Q: What are the starting sequences?

A: The target is Lacticaseibacillus thymidylate kinase: MKLVHIIGADGTGKSTICLELENVLHSSHAHDLYRSNPSLHDFIGIYQLPDNEVVAIISQGDLEQIIKKHIVELEKELNVLSLSFPDLDYLVLTSRSKGAGYCFVRNLCDTKIVGTKRLASVNYFPFRTNKLTLNNNTEMDQKNCLRSSYGKHLSSLDRV

The starting minibinder is: MSEEIKEVLRELIKEDVSDYLEIDLDPEDGFAFIFDEEQSEEVKELINKLFKLIVEEFGEEKREEARKFFVQLIFYAGFLSNALRRRRRRRR

The predicted pose of the binder on its target:
């Protein structure tokens, strides 16, 4: 199973990104197996790709309790389809950038997908406009560097 | 869509991407992609080139739209297309 983890504070566009990823699935000819809240930004979706791979999206993530509640709902709807959580090929989850919810998703990844492997690579893409050029853009958000053991070498970002 | 972007996507589809992708929307004026430790330099180079080309295509005034499009292309090319490209997945 592959996991896409979208993190950000409220209002950073987590649910909007999940809608855009659902659009990618539909453009890739996925069929909806389940979609809560048809027309809303906060949803759980289960999809089947043409090669029979199964994708799930949980667009709403905040506190650990909310994330757990939605995972339980996802498992329930998978069981209605005669599937289980291990049958997922792809899972899209959201959370905040830190706290118990983030740690819960990260631990789910470590135990279910990557095991206990640490994140080692960070590609940071600053959106600073004409005030910063890629060659002059040597500053970096310390939050991303401190989140992983990566932070020793940032040279790959200097060319972006 | 420019031909250069299509060429980069075709190359990215051939590459292995980790089983975990973290997309951080909180970085001031930016975002971050975080991968597992076994990350190839070829994937990094393709991803950086793809982002640069998309920003050039959209222009500076549309960087937010460029970011959204880039995330969609990474999801398509890096995750879905890797599965489709490998296609020889075992049944469960």
């Amino acid at each position: 199973m592959k996991l896409v983890h979208i993190i950000g504070a409220d209002g950073t566009g987590k649910s909007t990104i999940c809608l855009e990823l659902e659009n990618v699935l539909h453009s890739s000819h996925a069929h909806d197996l389940y979609r809560s809240n048809p027309s809303l930004h906060d949803f759980i979706g289960i999809y089947q790709l043409p090669d029979n791979e199964v994708v799930a999206i949980i667009s709403q993530g905040d506190l650990e309790q909310i994330i757990k509640k939605h995972i339980v709902e996802l498992e329930k709807e998978l069981n209605v389809l005669s599937l289980s959580f291990p049958d997922l090929d792809y899972l899209v989850l959201t959370s905040r950038s830190k706290g118990a919810g983030y740690c819960f998703v990260r631990n789910l990844c470590d135990t279910k997908i990557v095991g206990t492997k640490r994140l080692a690579s960070v590609n940071y893409f600053p959106f600073r406009t004409n005030k910063l050029t890629l060659n002059n853009n040597t500053e970096m958000d310390q939050k991303n560097c401190l989140r992983s053991s990566y932070g020793k070498h940032l040279s790959s970002l200097d060319r972006v | 869509m420019s031909e250069e972007i299509k060429e980069v996507l075709r190359e990215l589809i051939k590459e292995d991407v980790s089983d975990y992708l973290e997309i951080d929307l909180d970085p001031e004026d930016g975002f971050a992609f975080i991968f597992d430790e076994e990350q190839s330099e070829e994937v990094k180079e393709l991803i950086n080139k793809l982002f640069k080309l998309i920003v050039e295509e959209f222009g500076e005034e549309k960087r937010e739209e460029a970011r959204k499009f880039f995330v969609q292309l990474i999801f398509y090319a890096g995750f879905l297309s890797n599965a489709l490209r490998r296609r020889r997945r075992r049944r469960r």

Q: Where do they meet?

A: Two binder strands pair with target L3–I7 and A120–F125. Binder helices cover target F125 and F127, and a hydrophobic patch around V24. All structures and effects here are computed by a structure prediction model, and real binding may differ.

Q: What do the binder substitutions E60Q/F79N do? E60 grazes target R128–N130, and F79 packs against target K2, V4 and Y90.

A: They are expected to reduce affinity. The pose shifts, Q60 meets target F127, and N79 retains only Y90. A small amide probably covers this patch less well than a ring.

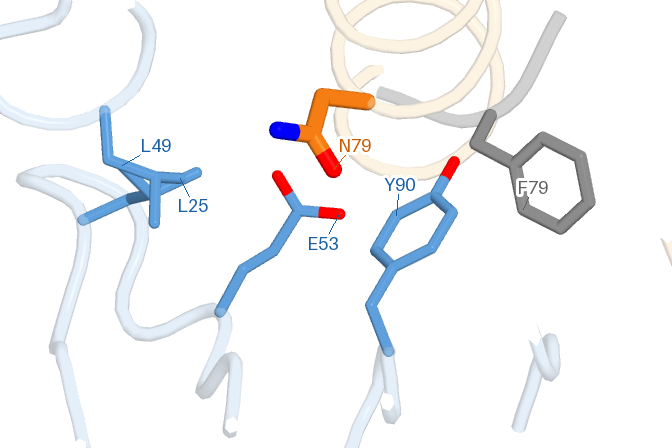
F79N near target L25, L49, E53 and Y90, with the old side chain gray, the new orange and target residues blue. Only one of the repeated predictions is pictured each time, with dashes for its possible hydrogen bonds; a bond that most other predictions lack is treated as absent in the text.

Q: And Q39R/R89E? Q39 rests on target S121, while R89 has no steady partner.

A: Affinity is expected to fall sharply, and no reliable pose emerges. The original contacts offer little explanation.

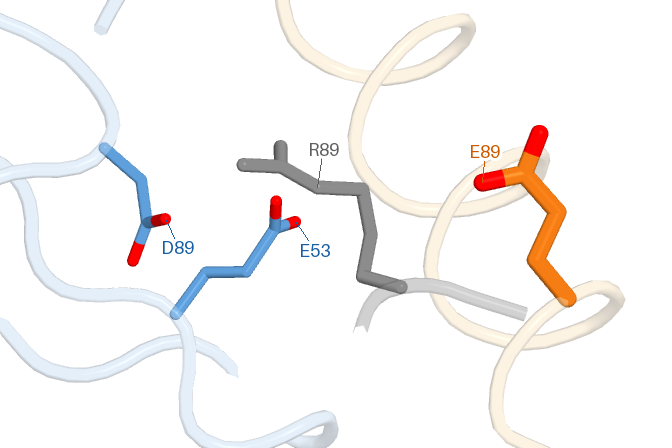
R89E overlaid on the earlier pose, near target E53 and D89.

Q: What about D29F/F75Q? D29 forms a salt bridge with target R128, and F75 nestles among target V4, L21, V24, L25 and V92.

A: A large loss of affinity is expected, with the binder's placement uncertain. Removing a charge pair and making a hydrophobic anchor polar could both contribute.

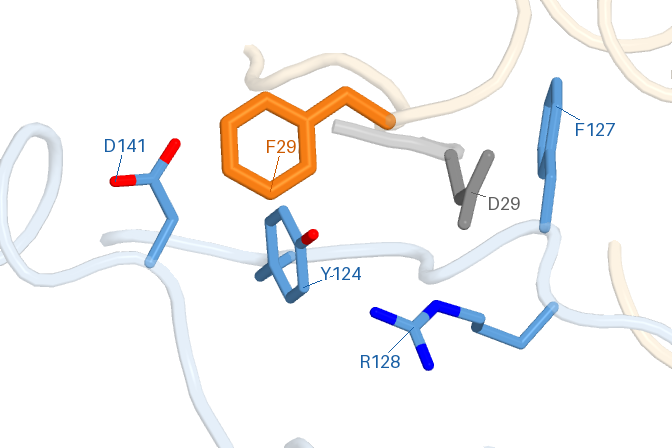
D29F overlaid on the earlier pose, near target Y124, F127 and R128.

Q: How does I23V/F70Y/F79K fare? These positions lie against target I6, F125 and the Y90 patch, respectively.

A: It is expected to reduce affinity greatly, leaving no dependable pose. Like asparagine, lysine may replace the ring at 79 poorly, though its effect is not isolated.

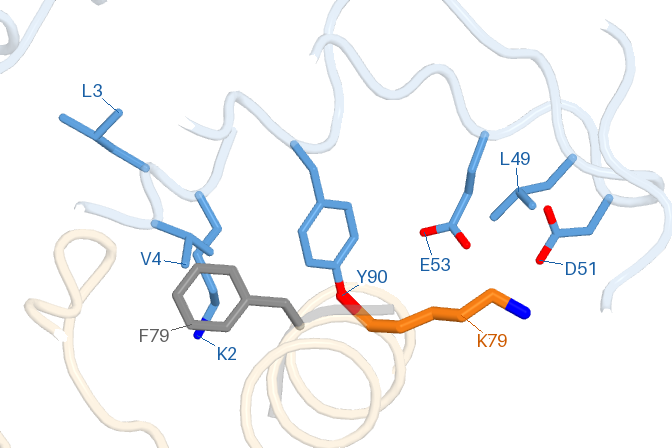
F79K near target K2, V4 and Y90.

Q: And E22S/R89Y? E22 touches target I7 and hydrogen-bonds to Y102; R89 has no lasting contact.

A: Expected affinity drops steeply, and the model cannot settle on a complex. Serine may be too small to cover target I7.

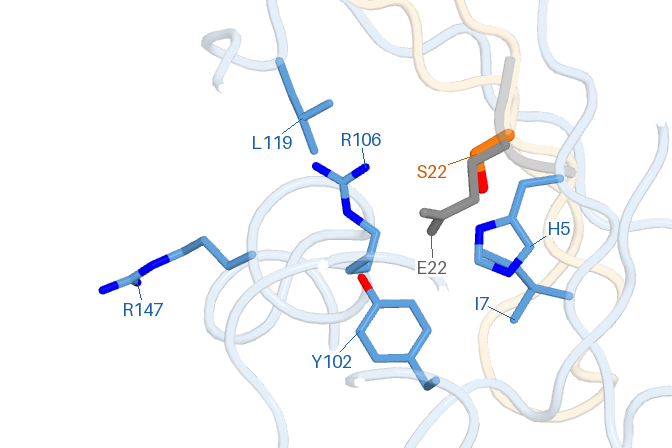
E22S near target I7 and Y102.

Q: What of D19Y/E22D/D26Q? D19 lies against target K2, E22 against I7 and Y102, and D26 hydrogen-bonds to target A9's backbone and S97.

A: This is expected to reduce affinity severely, with no trustworthy pose. Aspartate suits strands poorly, and the longer glutamine may misplace those hydrogen bonds.

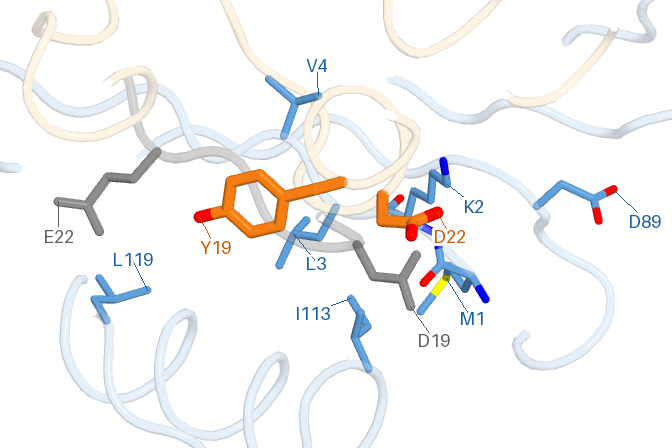
E22D and D19Y overlaid on the earlier pose, near target K2, L3 and L119.

Q: And E28P/I47L? E28 brushes target Y124 and R128, and I47 packs against target F125.

A: The pair is expected to enhance affinity and becomes the best design so far. L47 keeps F125, P28 has no steady partner, and binder L25 gains target I17. Proline may stiffen the loop, while leucine suits a helix.

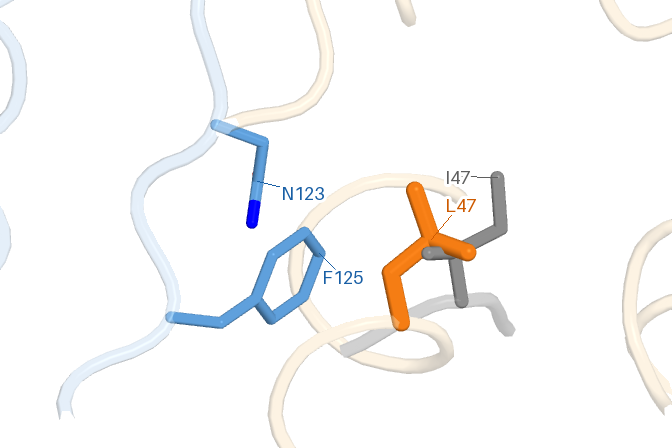
I47L near target N123 and F125.

Q: On that background, what does D26I/K44Y/F51I do? D26 bonds to target A9 and S97, K44 skims N123, and F51 sits against F125 and F127.

A: Much lower affinity is expected, and the pose is unresolved. Isoleucine offers neither aspartate's side-chain hydrogen bonds nor phenylalanine's broad face, which may explain it.

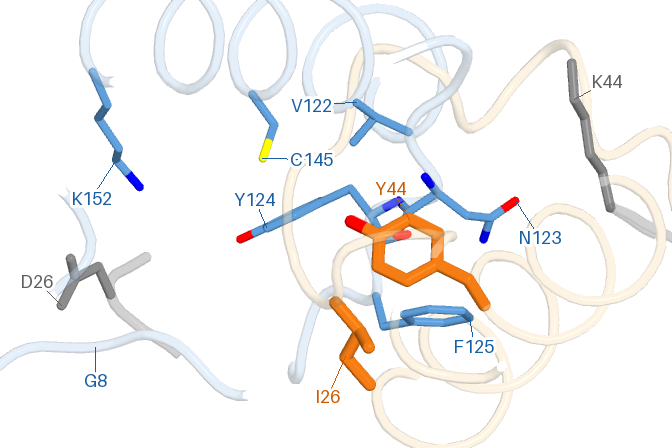
D26I and K44Y overlaid on the earlier pose, near target G8 and N123.

Q: And E37M/E60N/R63L? E37 bonds through its backbone to target S121, E60 bonds to target T129's backbone, and R63 leans on F127.

A: They are expected to reduce affinity heavily, with no convincing placement. The shorter side chains at 60 and 63 may fall short of the target loop.

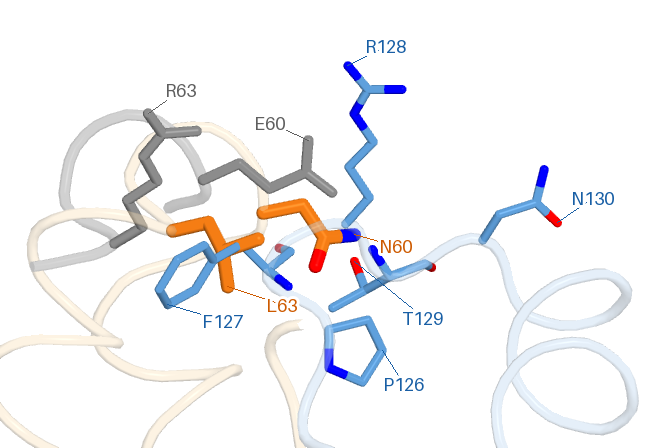
E60N and R63L overlaid on the earlier pose, near target F127, R128 and T129.

Q: What about F35M/N82Y? F35 pairs backbones with target A120 and S121, while N82 hardly reaches target K2 and Y90.

A: Expected affinity falls substantially. M35 keeps only the A120 bond, binder E37 loses its S121 bond, and Y82 adds nothing. The strand's end may be loosening.

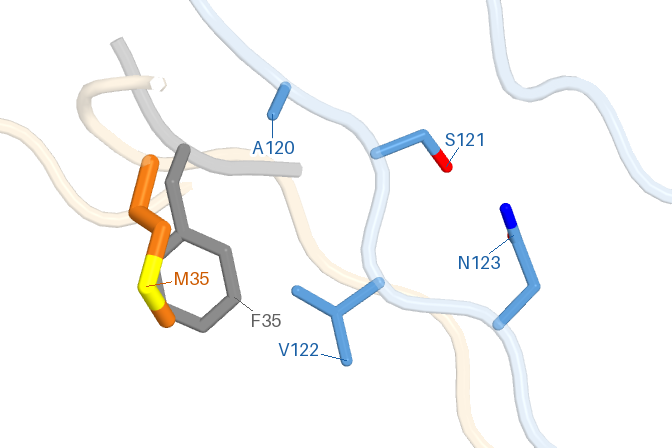
F35M near target A120 and S121.

Q: And E22V/V55I? E22 contacts target I7 and Y102, and V55 grazes target F127 and T129.

A: These are expected to enhance affinity, giving a new best design so far. V22 keeps I7 but loses Y102, and I55 only brushes F127. Unlike serine or aspartate, valine is hydrophobic and strongly favors strands, which may outweigh the lost hydrogen bond.

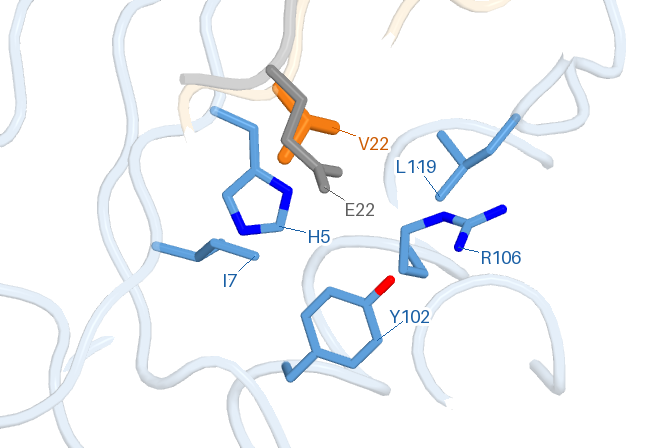
E22V near target I7 and Y102.

Q: From there, what does L21I/D36G/Q72K do? Binder L21 pairs with target L3 and H5, D36 forms a salt bridge with K117, and Q72 bonds to E20 and touches V24.

A: The trio is expected to enhance affinity and is carried forward. I21 preserves the pairing and K72 keeps V24, but the K117 and E20 bonds disappear. Contacts do not explain the gain; isoleucine's strand preference or glycine's flexibility might.

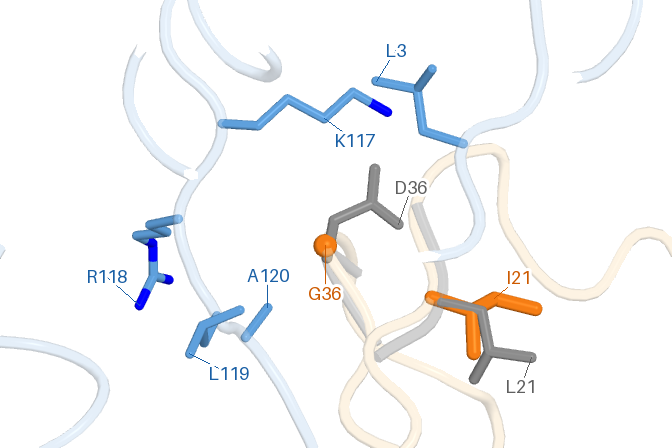
L21I and D36G near target L3, K117 and A120.

Q: And Y20V/G36S? Y20 packs against target L3, C109 and K117 and bonds to R106; G36 skims target R118 and A120.

A: A major drop in affinity is expected. V20 scarcely reaches the target, S36 has no steady partner, and binder D19 and I21 lose their pairing with target L3. Tyrosine's bulk probably helps secure this strand.

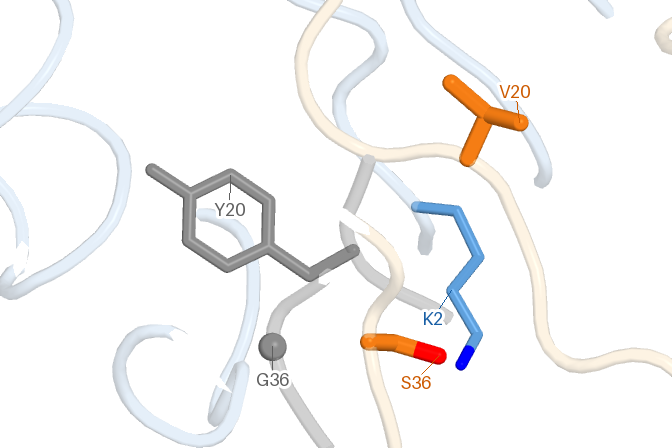
Y20V and G36S near target K2, with the old binder overlaid on the new pose.

Q: What about D24Q/E37F? D24 touches target I7 and hydrogen-bonds to Y150 and H153, while E37's backbone bonds to target S121.

A: This is expected to reduce affinity considerably. Q24 bonds to target S148 and S149 instead, F37 makes only glancing contact, and binder P27 and A32 lose target Y150. Aspartate's shorter reach may hold that helix better.

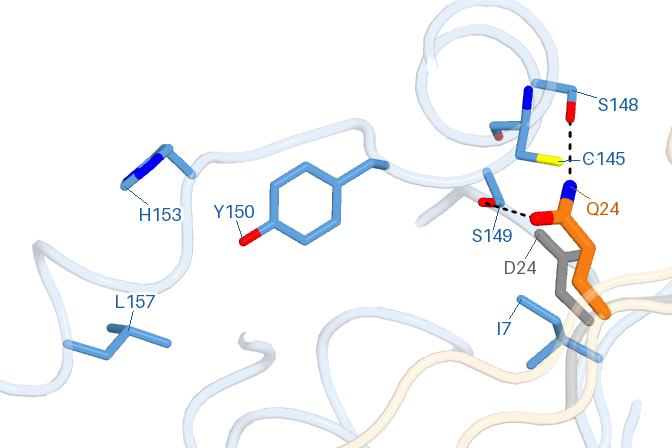
D24Q near target S148, S149, Y150 and H153.

Q: And G36L/K44L? G36 lightly touches target R118 and A120, and K44 now packs against and bonds to target N123.

A: Expected affinity is far lower. L36 reaches target V114, but L44 nearly loses N123, and binder F31 stops packing on target F125. As with serine, replacing glycine may strain the loop, though neither change is tested alone.

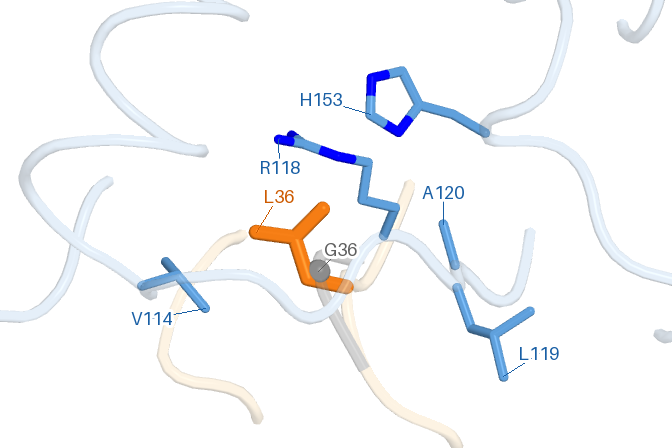
G36L near target V114, R118 and A120.

Q: Which design is best overall?

A: The one carrying L21I/E22V/E28P/D36G/I47L/V55I/Q72K, with a confidently modelled interface and much higher expected affinity than the start: MSEEIKEVLRELIKEDVSDYIVIDLDPPDGFAFIFGEEQSEEVKELLNKLFKLIIEEFGEEKREEARKFFVKLIFYAGFLSNALRRRRRRRR

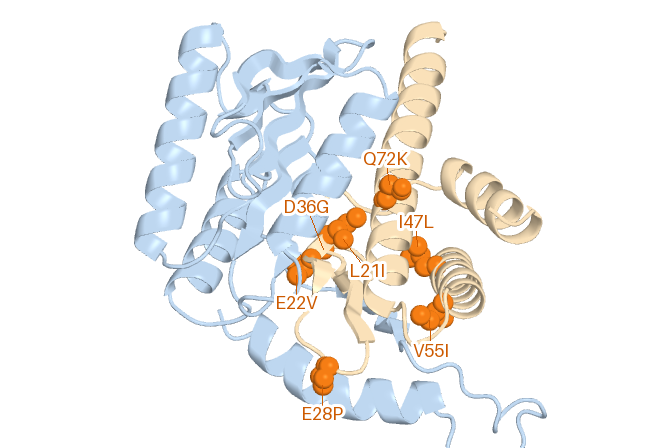
The final complex, with the target pale blue, the binder pale orange and substituted side chains as orange spheres.

Q: What does this target want from a binder?

A: The predictions favor two paired strands, with branched hydrophobic side chains at binder positions 21–23, tyrosine at 20 and phenylalanine at 35. Binder F31, F33, L47, F51 and F70 enclose target F125, while F75 and F79 cover the target's V24 and Y90 patch. Short acidic side chains at 24 and 26 supply hydrogen bonds, and the loops appear to suit proline at 28 and glycine at 36.

Because substitutions come in groups, individual preferences remain inferences. Still, the predictions argue against making 75 or 79 polar, shrinking 20 or 51, placing serine or aspartate at 22, and replacing D24, D26 or G36.